# Substitutions in a nanobody against a RelE/ParE family toxin

The target is a bacterial RelE/ParE family toxin from a type II toxin-antitoxin system: MSLRLRITRRAAAQIETAAAWWMQHRPLAPHAFTDDLEAAFDLLLRQPGAGTPIANVPLVGVRRLNLGRIRYYLYYRAQQKELVVLALWHTSRRGLPPL

The starting binder is a 126-residue nanobody, numbered sequentially rather than by an antibody scheme: QVQLQESGGGLVQPGGSLRLSCAASGFTPSDLARYWVRQAPEKGLEWVSTILIGIGSTYYKDSVKGRFTVSRDNAKNTLYLQMNSLKPEDAAQYYCAKGRGGFLASLVLNPDFDYRGQGTQVTVSS

Co-folded model of the target and the binder:
């Protein structure tokens, strides 16, 4: 019935890097990054179509969600019984992450 | 939804060690982070550490780095805080916590207590 969350190795590394940066540079709100990302996971597991479709990528069904408070795009796809997190990419970067 | 219960507090001498446990039920697929926070008498909640559950990375407040270690037993949904080289300033009520969107906005972990347990007291004799 419900989707399972899967995080690719690449996305996990991006999350670790972003979390480390957040803890170092935003010490007054150390939980904000993880809270917003967790809320995004919760939303997407219930509503995998919430993000914007991404064209011109090899994978079918890629979408992204804008996490505006922490300034990241979360790239993902829903496939069969999984929600697959593909990338976490700062909104100031141009272009698409490696997918 | 999530239920959290802390244990393992007690009285130790300066330089001593304690291991806190946080038993959790109701982990959801969206869960990413768990926190240890603490509160000394007449002070606000102070962040101590974060663990990224699915990834395993840990992060610590500067004053506890090298002395405190978070770990997790995946099979039992139990989070641990190993506290070594304890100092009088570490004395506090310790809570494990789940944050969600509203944690910062409230400046206190959600008042309905679904986001933290009852806490466990750590006392360091002086």
């Amino acid at each position: 019935m419900s989707l399972r969350l899967r995080i690719t190795r690449r996305a996990a590394a991006q999350i670790e890097t972003a979390a480390a940066w957040w803890m170092q540079h935003r010490p007054l709100a150390p939980h904000a990054f993880t809270d917003d990302l967790e809320a995004a996971f919760d939303l997407l597991l219930r509503q995998p179509g919430a993000g914007t479709p991404i064209a011109n990528v090899p994978l079918v069904g890629v979408r992204r969600l804008n996490l505006g408070r922490i300034r990241y795009y979360l790239y993902y796809r829903a496939q069969q019984k999984e929600l697959v997190v593909l990338a976490l990419w700062h909104t100031s970067r141009r272009g698409l992450p490696p997918l | 939804q999530v239920q959290l219960q802390e244990s393992g507090g007690g009285l130790v001498q300066p330089g001593g060690s304690l291991r806190l446990s946080c038993a959790a039920s109701g982990f959801t697929p969206s869960d990413l982070a768990r926190y240890w926070v603490r509160q000394a008498p007449e002070k606000g909640l102070e962040w101590v550490s974060t663990i990224l559950i699915g990834i395993g990375s840990t992060y610590y407040k500067d004053s506890v780095k090298g002395r405190f270690t978070v770990s997790r037993d995946n099979a039992k949904n139990t989070l641990y805080l190993q506290m070594n080289s304890l100092k009088p300033e570490d004395a506090a009520q310790y809570y494990c916590a789940k944050g969600r969107g509203g944690f910062l906005a409230s400046l206190v972990l959600n008042p309905d207590f679904d986001y933290r347990g009852q806490g466990t007291q750590v006392t360091v004799s002086s």

The site is mostly helical. Target residues A12, I15, A19, A20 and M23 form a nonpolar surface around E16, while L37 and F41 lie among the acidic D35, E38 and D42. The nanobody meets the first patch with CDR2 and the second mainly with CDR1. All structures and outcomes here are predictions, with no laboratory measurements behind them.

## S30->D and R100->S

What happens with S30->D in CDR1 and R100->S in CDR3?

The variant ranks far worse than the start and has no reliable pose. Binder S30 originally rests against target F41 and D42, and binder R100 forms a salt bridge with that same D42. Adding an acid there while removing a positive partner probably causes repulsion, though the two effects cannot be separated.

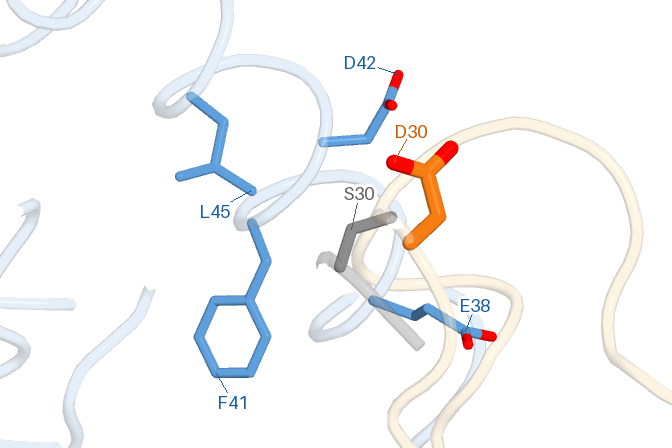
S30->D is overlaid on the earlier pose, with the old side chain gray, the new one orange and target E38, F41, D42 and L45 blue. Each close-up shows one of several predicted models, with close polar atoms joined by dashes; the discussion ignores those that don't recur across predictions.

## I55->L and D112->S

How do I55->L in CDR2 and D112->S in CDR3 fare?

Together they rank better, giving the best design so far. Leucine covers target A12, I15 and E16 as isoleucine does, and neither residue at binder position 112 makes a lasting contact. Binder L32 loses target F41, and binder F103 loses target H31, so the contacts do not explain the gain.

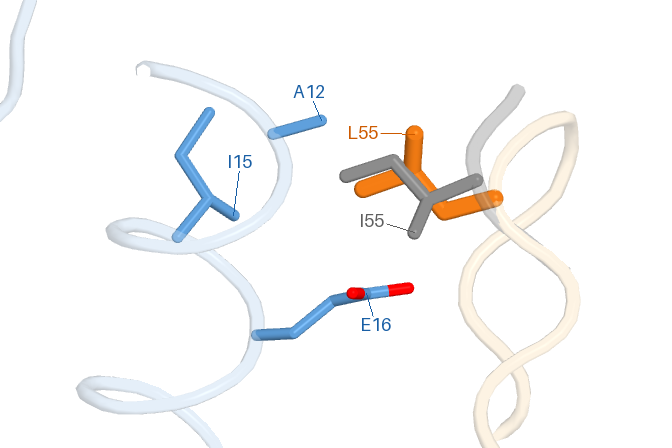
I55->L is shown beside target A12, I15 and E16.

## L32->F

What does L32->F do in CDR1?

It ranks far worse. Leucine fits against target T34, L37 and E38, with a backbone hydrogen bond to E38, whereas the variant cannot be placed with confidence. The aromatic ring is probably too bulky for this spot on the helix.

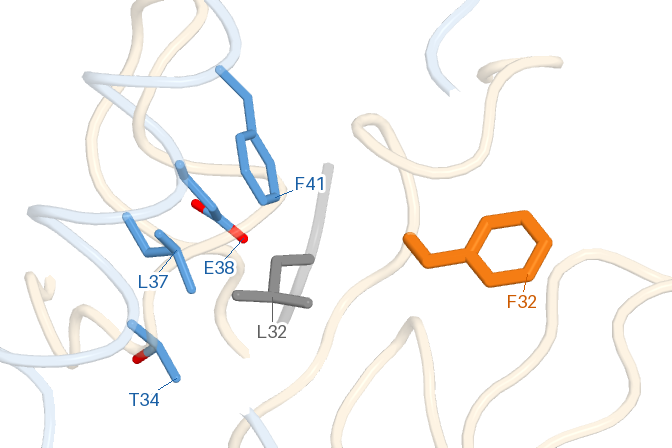
L32->F is overlaid on the earlier pose near target T34, L37, E38 and F41.

## D31->H

Where does D31->H, also in CDR1, leave the design?

The design ranks worse. Both side chains only graze target E38, but binder L32 loses target T34 and binder Y35 loses its hydrogen bond to target D35. Any benefit of removing an acid here may be outweighed by disturbing its neighbours.

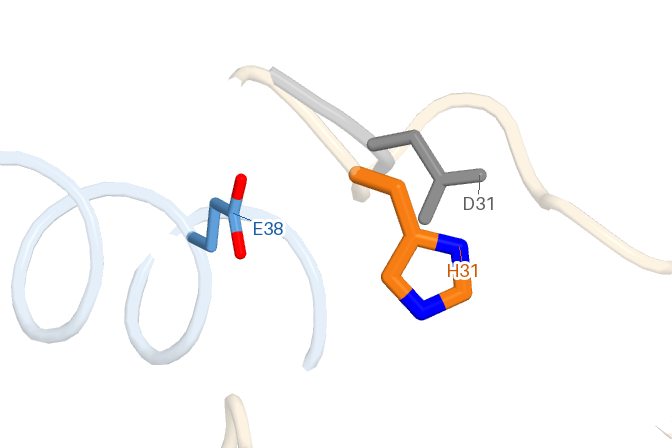
D31->H appears beside target E38.

## Y35->V and G102->R

What follows from Y35->V in CDR1 with G102->R in CDR3?

This pair ranks far worse, with no dependable pose. Binder Y35 lies against target H31 and hydrogen-bonds to T34 and D35, while binder G102 has no stable partner. Valine lacks tyrosine's reach and hydroxyl, a plausible cause, although the arginine may contribute.

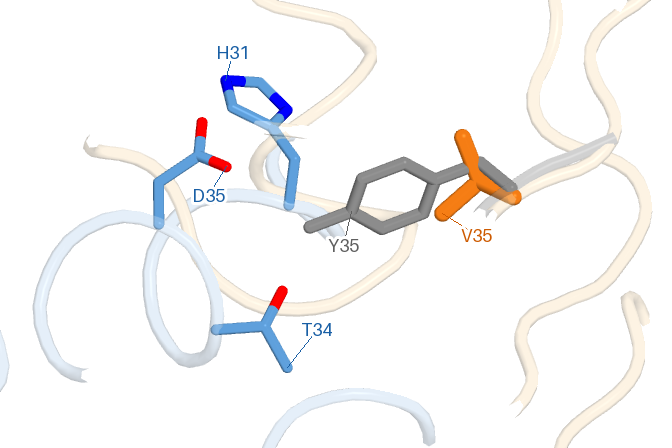
Y35->V is superimposed on the earlier pose with target H31, T34 and D35.

## L32->Y and Y59->K

How does a variant with L32->Y in CDR1 and Y59->K in CDR2 compare?

It ranks far worse, and its placement is uncertain. Binder Y59 covers target A19, A20 and M23 and hydrogen-bonds to the backbone of E16, a dual role that lysine is unlikely to fill. Tyrosine at binder position 32 may also crowd the helix around target L37.

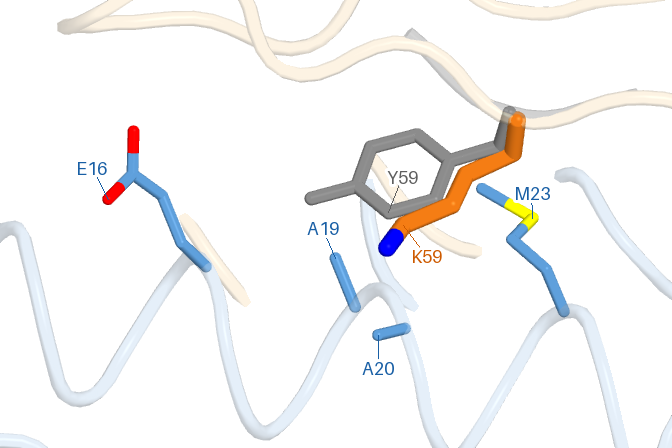
Y59->K is set on the earlier pose beside target E16, A19, A20 and M23.

## G99->E and G102->R

What comes of G99->E and G102->R, both in CDR3?

The result ranks far worse and yields no convincing pose. Binder G99 brushes target D35 and E38, so glutamate would probably face like charges. Binder G102 has no regular contact, but replacing both glycines could also restrict the loop's shape.

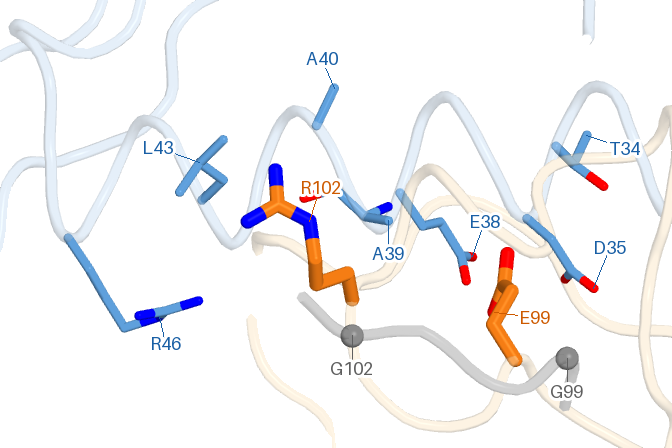
G99->E and G102->R are overlaid on the earlier pose near target T34, D35, E38, A39, A40, L43 and R46.

## G54->R

What is the effect of G54->R in CDR2?

The variant ranks better and becomes the best design so far. Glycine makes no consistent contact, whereas arginine reaches L5 on a target strand. Packing by its long side chain may explain the gain, even though binder L32 loses target T34 and binder S57 loses its hydrogen bond to target E16.

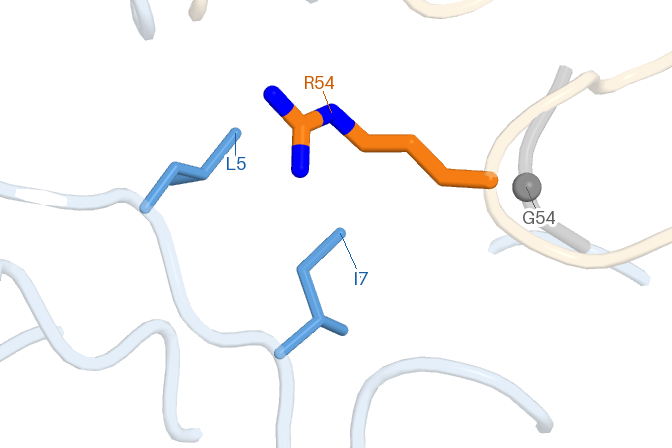
G54->R is shown with target L5 and I7.

## P29->L and Y59->W

How does the design respond to P29->L in CDR1 and Y59->W in CDR2?

It ranks far worse, and the nanobody shifts. Proline's faint contact with target L5 and L45 disappears. Tryptophan keeps target A19 and M23 but loses A20 and the bond to the E16 backbone.

Binder R34 gains a salt bridge to target D35 and contact with E38, and binder T50 meets target T34. However, binder S30 leaves target F41 and D42, and binder L32 leaves target L37. The new contacts apparently do not compensate, and either substitution could drive the shift.

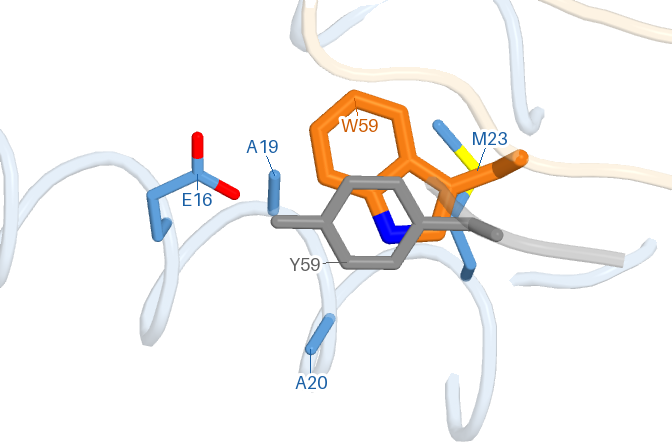
Y59->W appears with target E16, A19, A20 and M23.

## L52->D and L107->V

What about L52->D in CDR2 with L107->V in CDR3?

The combination ranks far worse, without a trustworthy pose. Binder L52 skims target I15, E16, A19 and T34, while binder L107 has no lasting contact. A partly buried aspartate near target E16 is the likelier cause, though it is not tested alone.

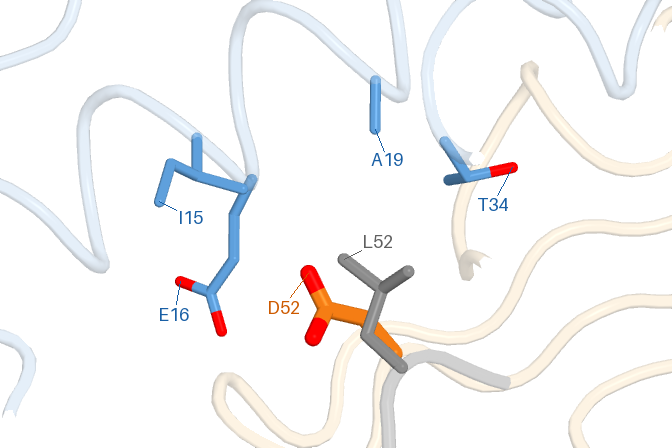
L52->D is placed on the earlier pose near target I15, E16, A19 and T34.

## G99->D

How does the single CDR3 substitution G99->D turn out?

It ranks far worse. Where glycine only brushes target D35, aspartate presses against it and brings negative charge close to both D35 and E38, which suggests repulsion. Binder L55 also loses contact with target E16.

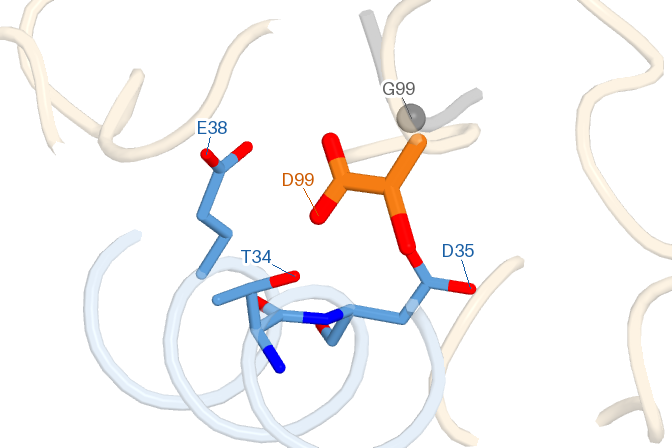
G99->D is shown beside target T34, D35 and E38.

## S57->H and S106->R

Where do S57->H in CDR2 and S106->R in CDR3 place the variant?

It ranks far worse, and no clear pose emerges. Binder S57 sits against target E16, and binder S106 lightly touches target D36. Histidine and arginine might seem suited to acidic neighbours, but one or both may be too large.

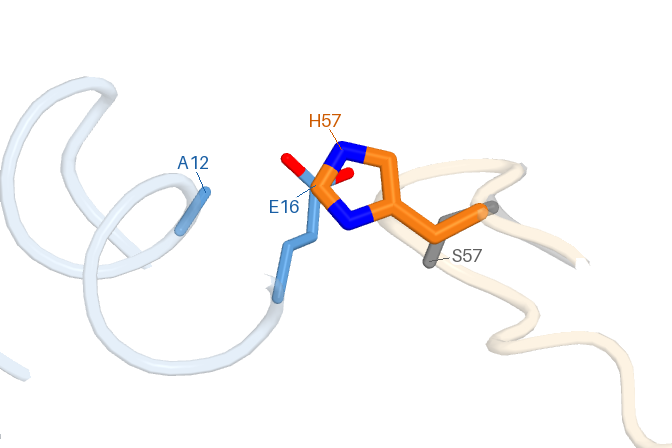
S57->H is overlaid on the earlier pose with target A12 and E16.

## G99->Q

What does G99->Q bring to CDR3?

This variant ranks worse. Glutamine turns glycine's light touch on target D35 into packing and a hydrogen bond to its backbone. Binder L32 regains target F41 and binder S57 its bond to target E16, but binder D31 approaches the like-charged target E38. That repulsion, or the loss of glycine's flexibility, may outweigh the added contacts.

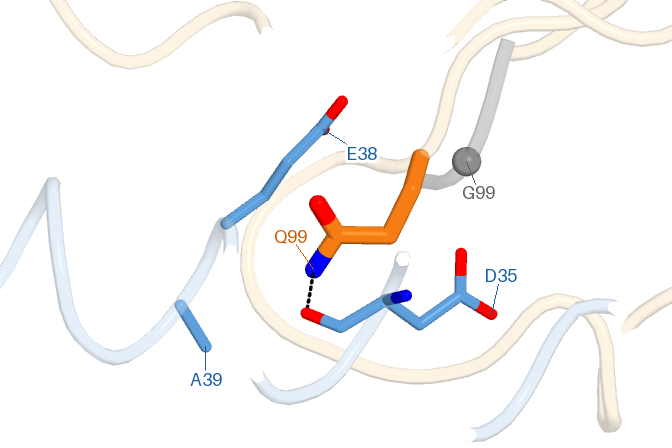
G99->Q appears near target D35, E38 and A39.

## L32->F with R54 present

How does L32->F in CDR1 fare now that the binder carries R54?

Again it ranks far worse. Leucine's packing against target L37 and E38 and its backbone bond vanish, and phenylalanine finds no stable partner. As the pose moves, binder S30 leaves target F41 and D42, and binder A33 leaves target T34, consistent with the ring pushing CDR1 away.

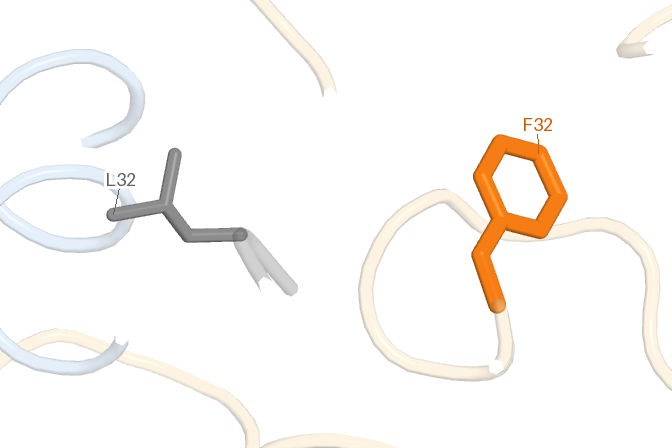
L32->F is shown with the old binder laid onto the new pose.

## G99->E and F103->K

What results from pairing G99->E with F103->K in CDR3?

The pair ranks far worse and cannot be reliably positioned. Beforehand, binder G99 and F103 just reach target D35 and A39, respectively. An acid at position 99 is again the suspect, given the result for aspartate alone, but lysine's share is unknown.

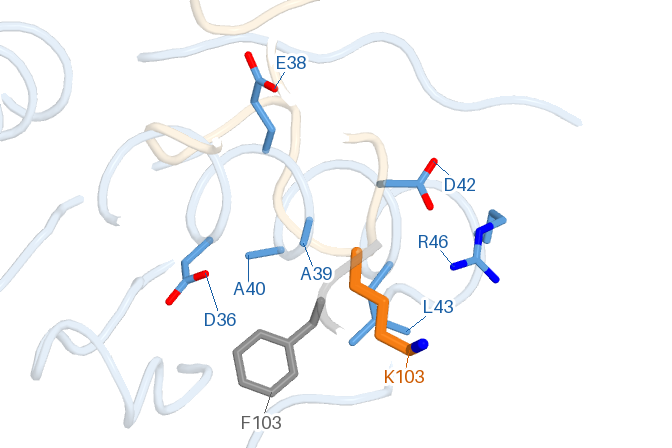
F103->K is superimposed on the earlier pose near target D36, E38, A39, A40, D42, L43 and R46.

## S30->K

How does S30->K in CDR1 compare with the best design so far?

Lysine ranks worse. It keeps serine's contacts with target F41 and D42 and adds a salt bridge to D42, while binder L32 regains target T34. Binder D31, however, comes close to target E38. That repulsion, or the cost of confining a long side chain, may exceed the bridge's benefit.

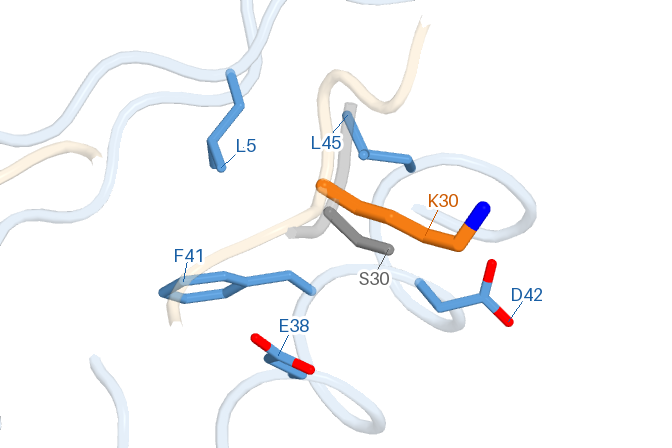
S30->K is shown among target L5, E38, F41, D42 and L45.

## F103->R and L107->R

What happens when CDR3 takes F103->R and L107->R?

The variant ranks better, and both substitutions are kept. Binder position 103 goes from grazing target A39 to lying near the like-charged target R46, and position 107 still lacks a steady partner. Binder L32 regains target F41. The arginines' own contacts do not explain the gain, though added positive charge may complement the acidic site from a distance.

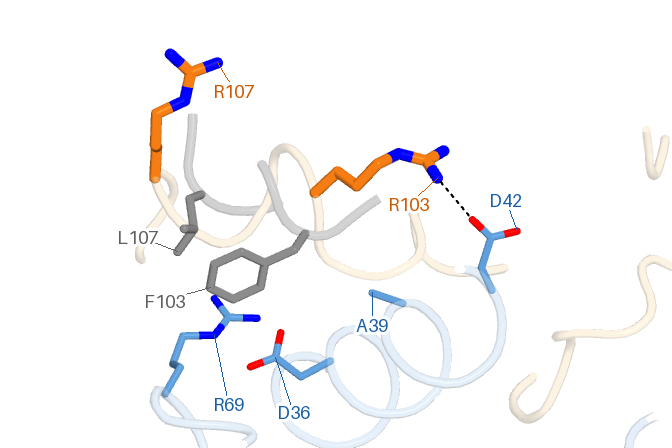
F103->R and L107->R appear with target D36, A39, D42 and R69.

## The final design

The best design overall carries G54->R, I55->L, F103->R, L107->R and D112->S: QVQLQESGGGLVQPGGSLRLSCAASGFTPSDLARYWVRQAPEKGLEWVSTILIRLGSTYYKDSVKGRFTVSRDNAKNTLYLQMNSLKPEDAAQYYCAKGRGGRLASRVLNPSFDYRGQGTQVTVSS

It ranks far better than the start, and its interface is predicted with confidence.

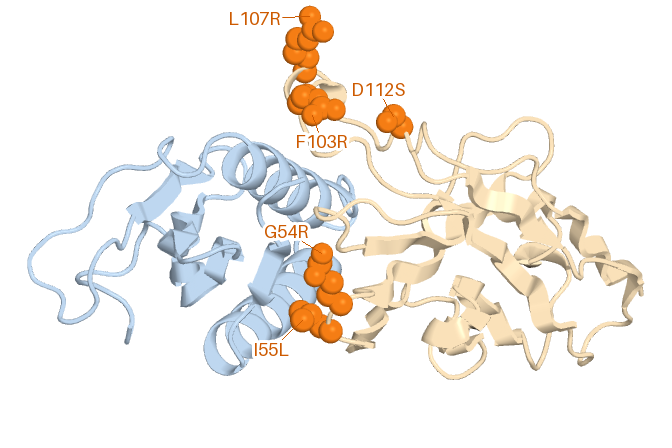
The whole final complex shows the target in pale blue, the binder in pale orange and the side chains that differ from the start as orange spheres.

## What this target wants from a binder

In CDR1, the predictions favor a small S30 against target F41 and D42, and an aliphatic L32 against target L37, E38 and F41. The backbones of binder L32 and A33 hydrogen-bond to target E38, and binder Y35 offers a ring to target H31 and a hydrogen bond to T34.

In CDR2, they favor Y59, which covers target A19, A20 and M23 while bonding to the E16 backbone, with binder W47 and T50 also meeting target M23. A nonpolar L55 and a small S57 lie against target E16, and a long R54 extends the interface to target L5. R54 is the only gain traced to a single substitution.

In CDR3, binder P111 and F113 rest on target H31, and the backbone of binder A105 bonds to target R69. The predictions favor keeping glycine at binder position 99.

Every retained step makes the binder's net charge more positive, yet S30->K shows that placement matters. The predictions argue most clearly against aromatic rings at binder position 32 and acids at 99. Less certainly, because the evidence comes from paired substitutions, they disfavor acids at 30 or 52 and replacing Y35 or Y59.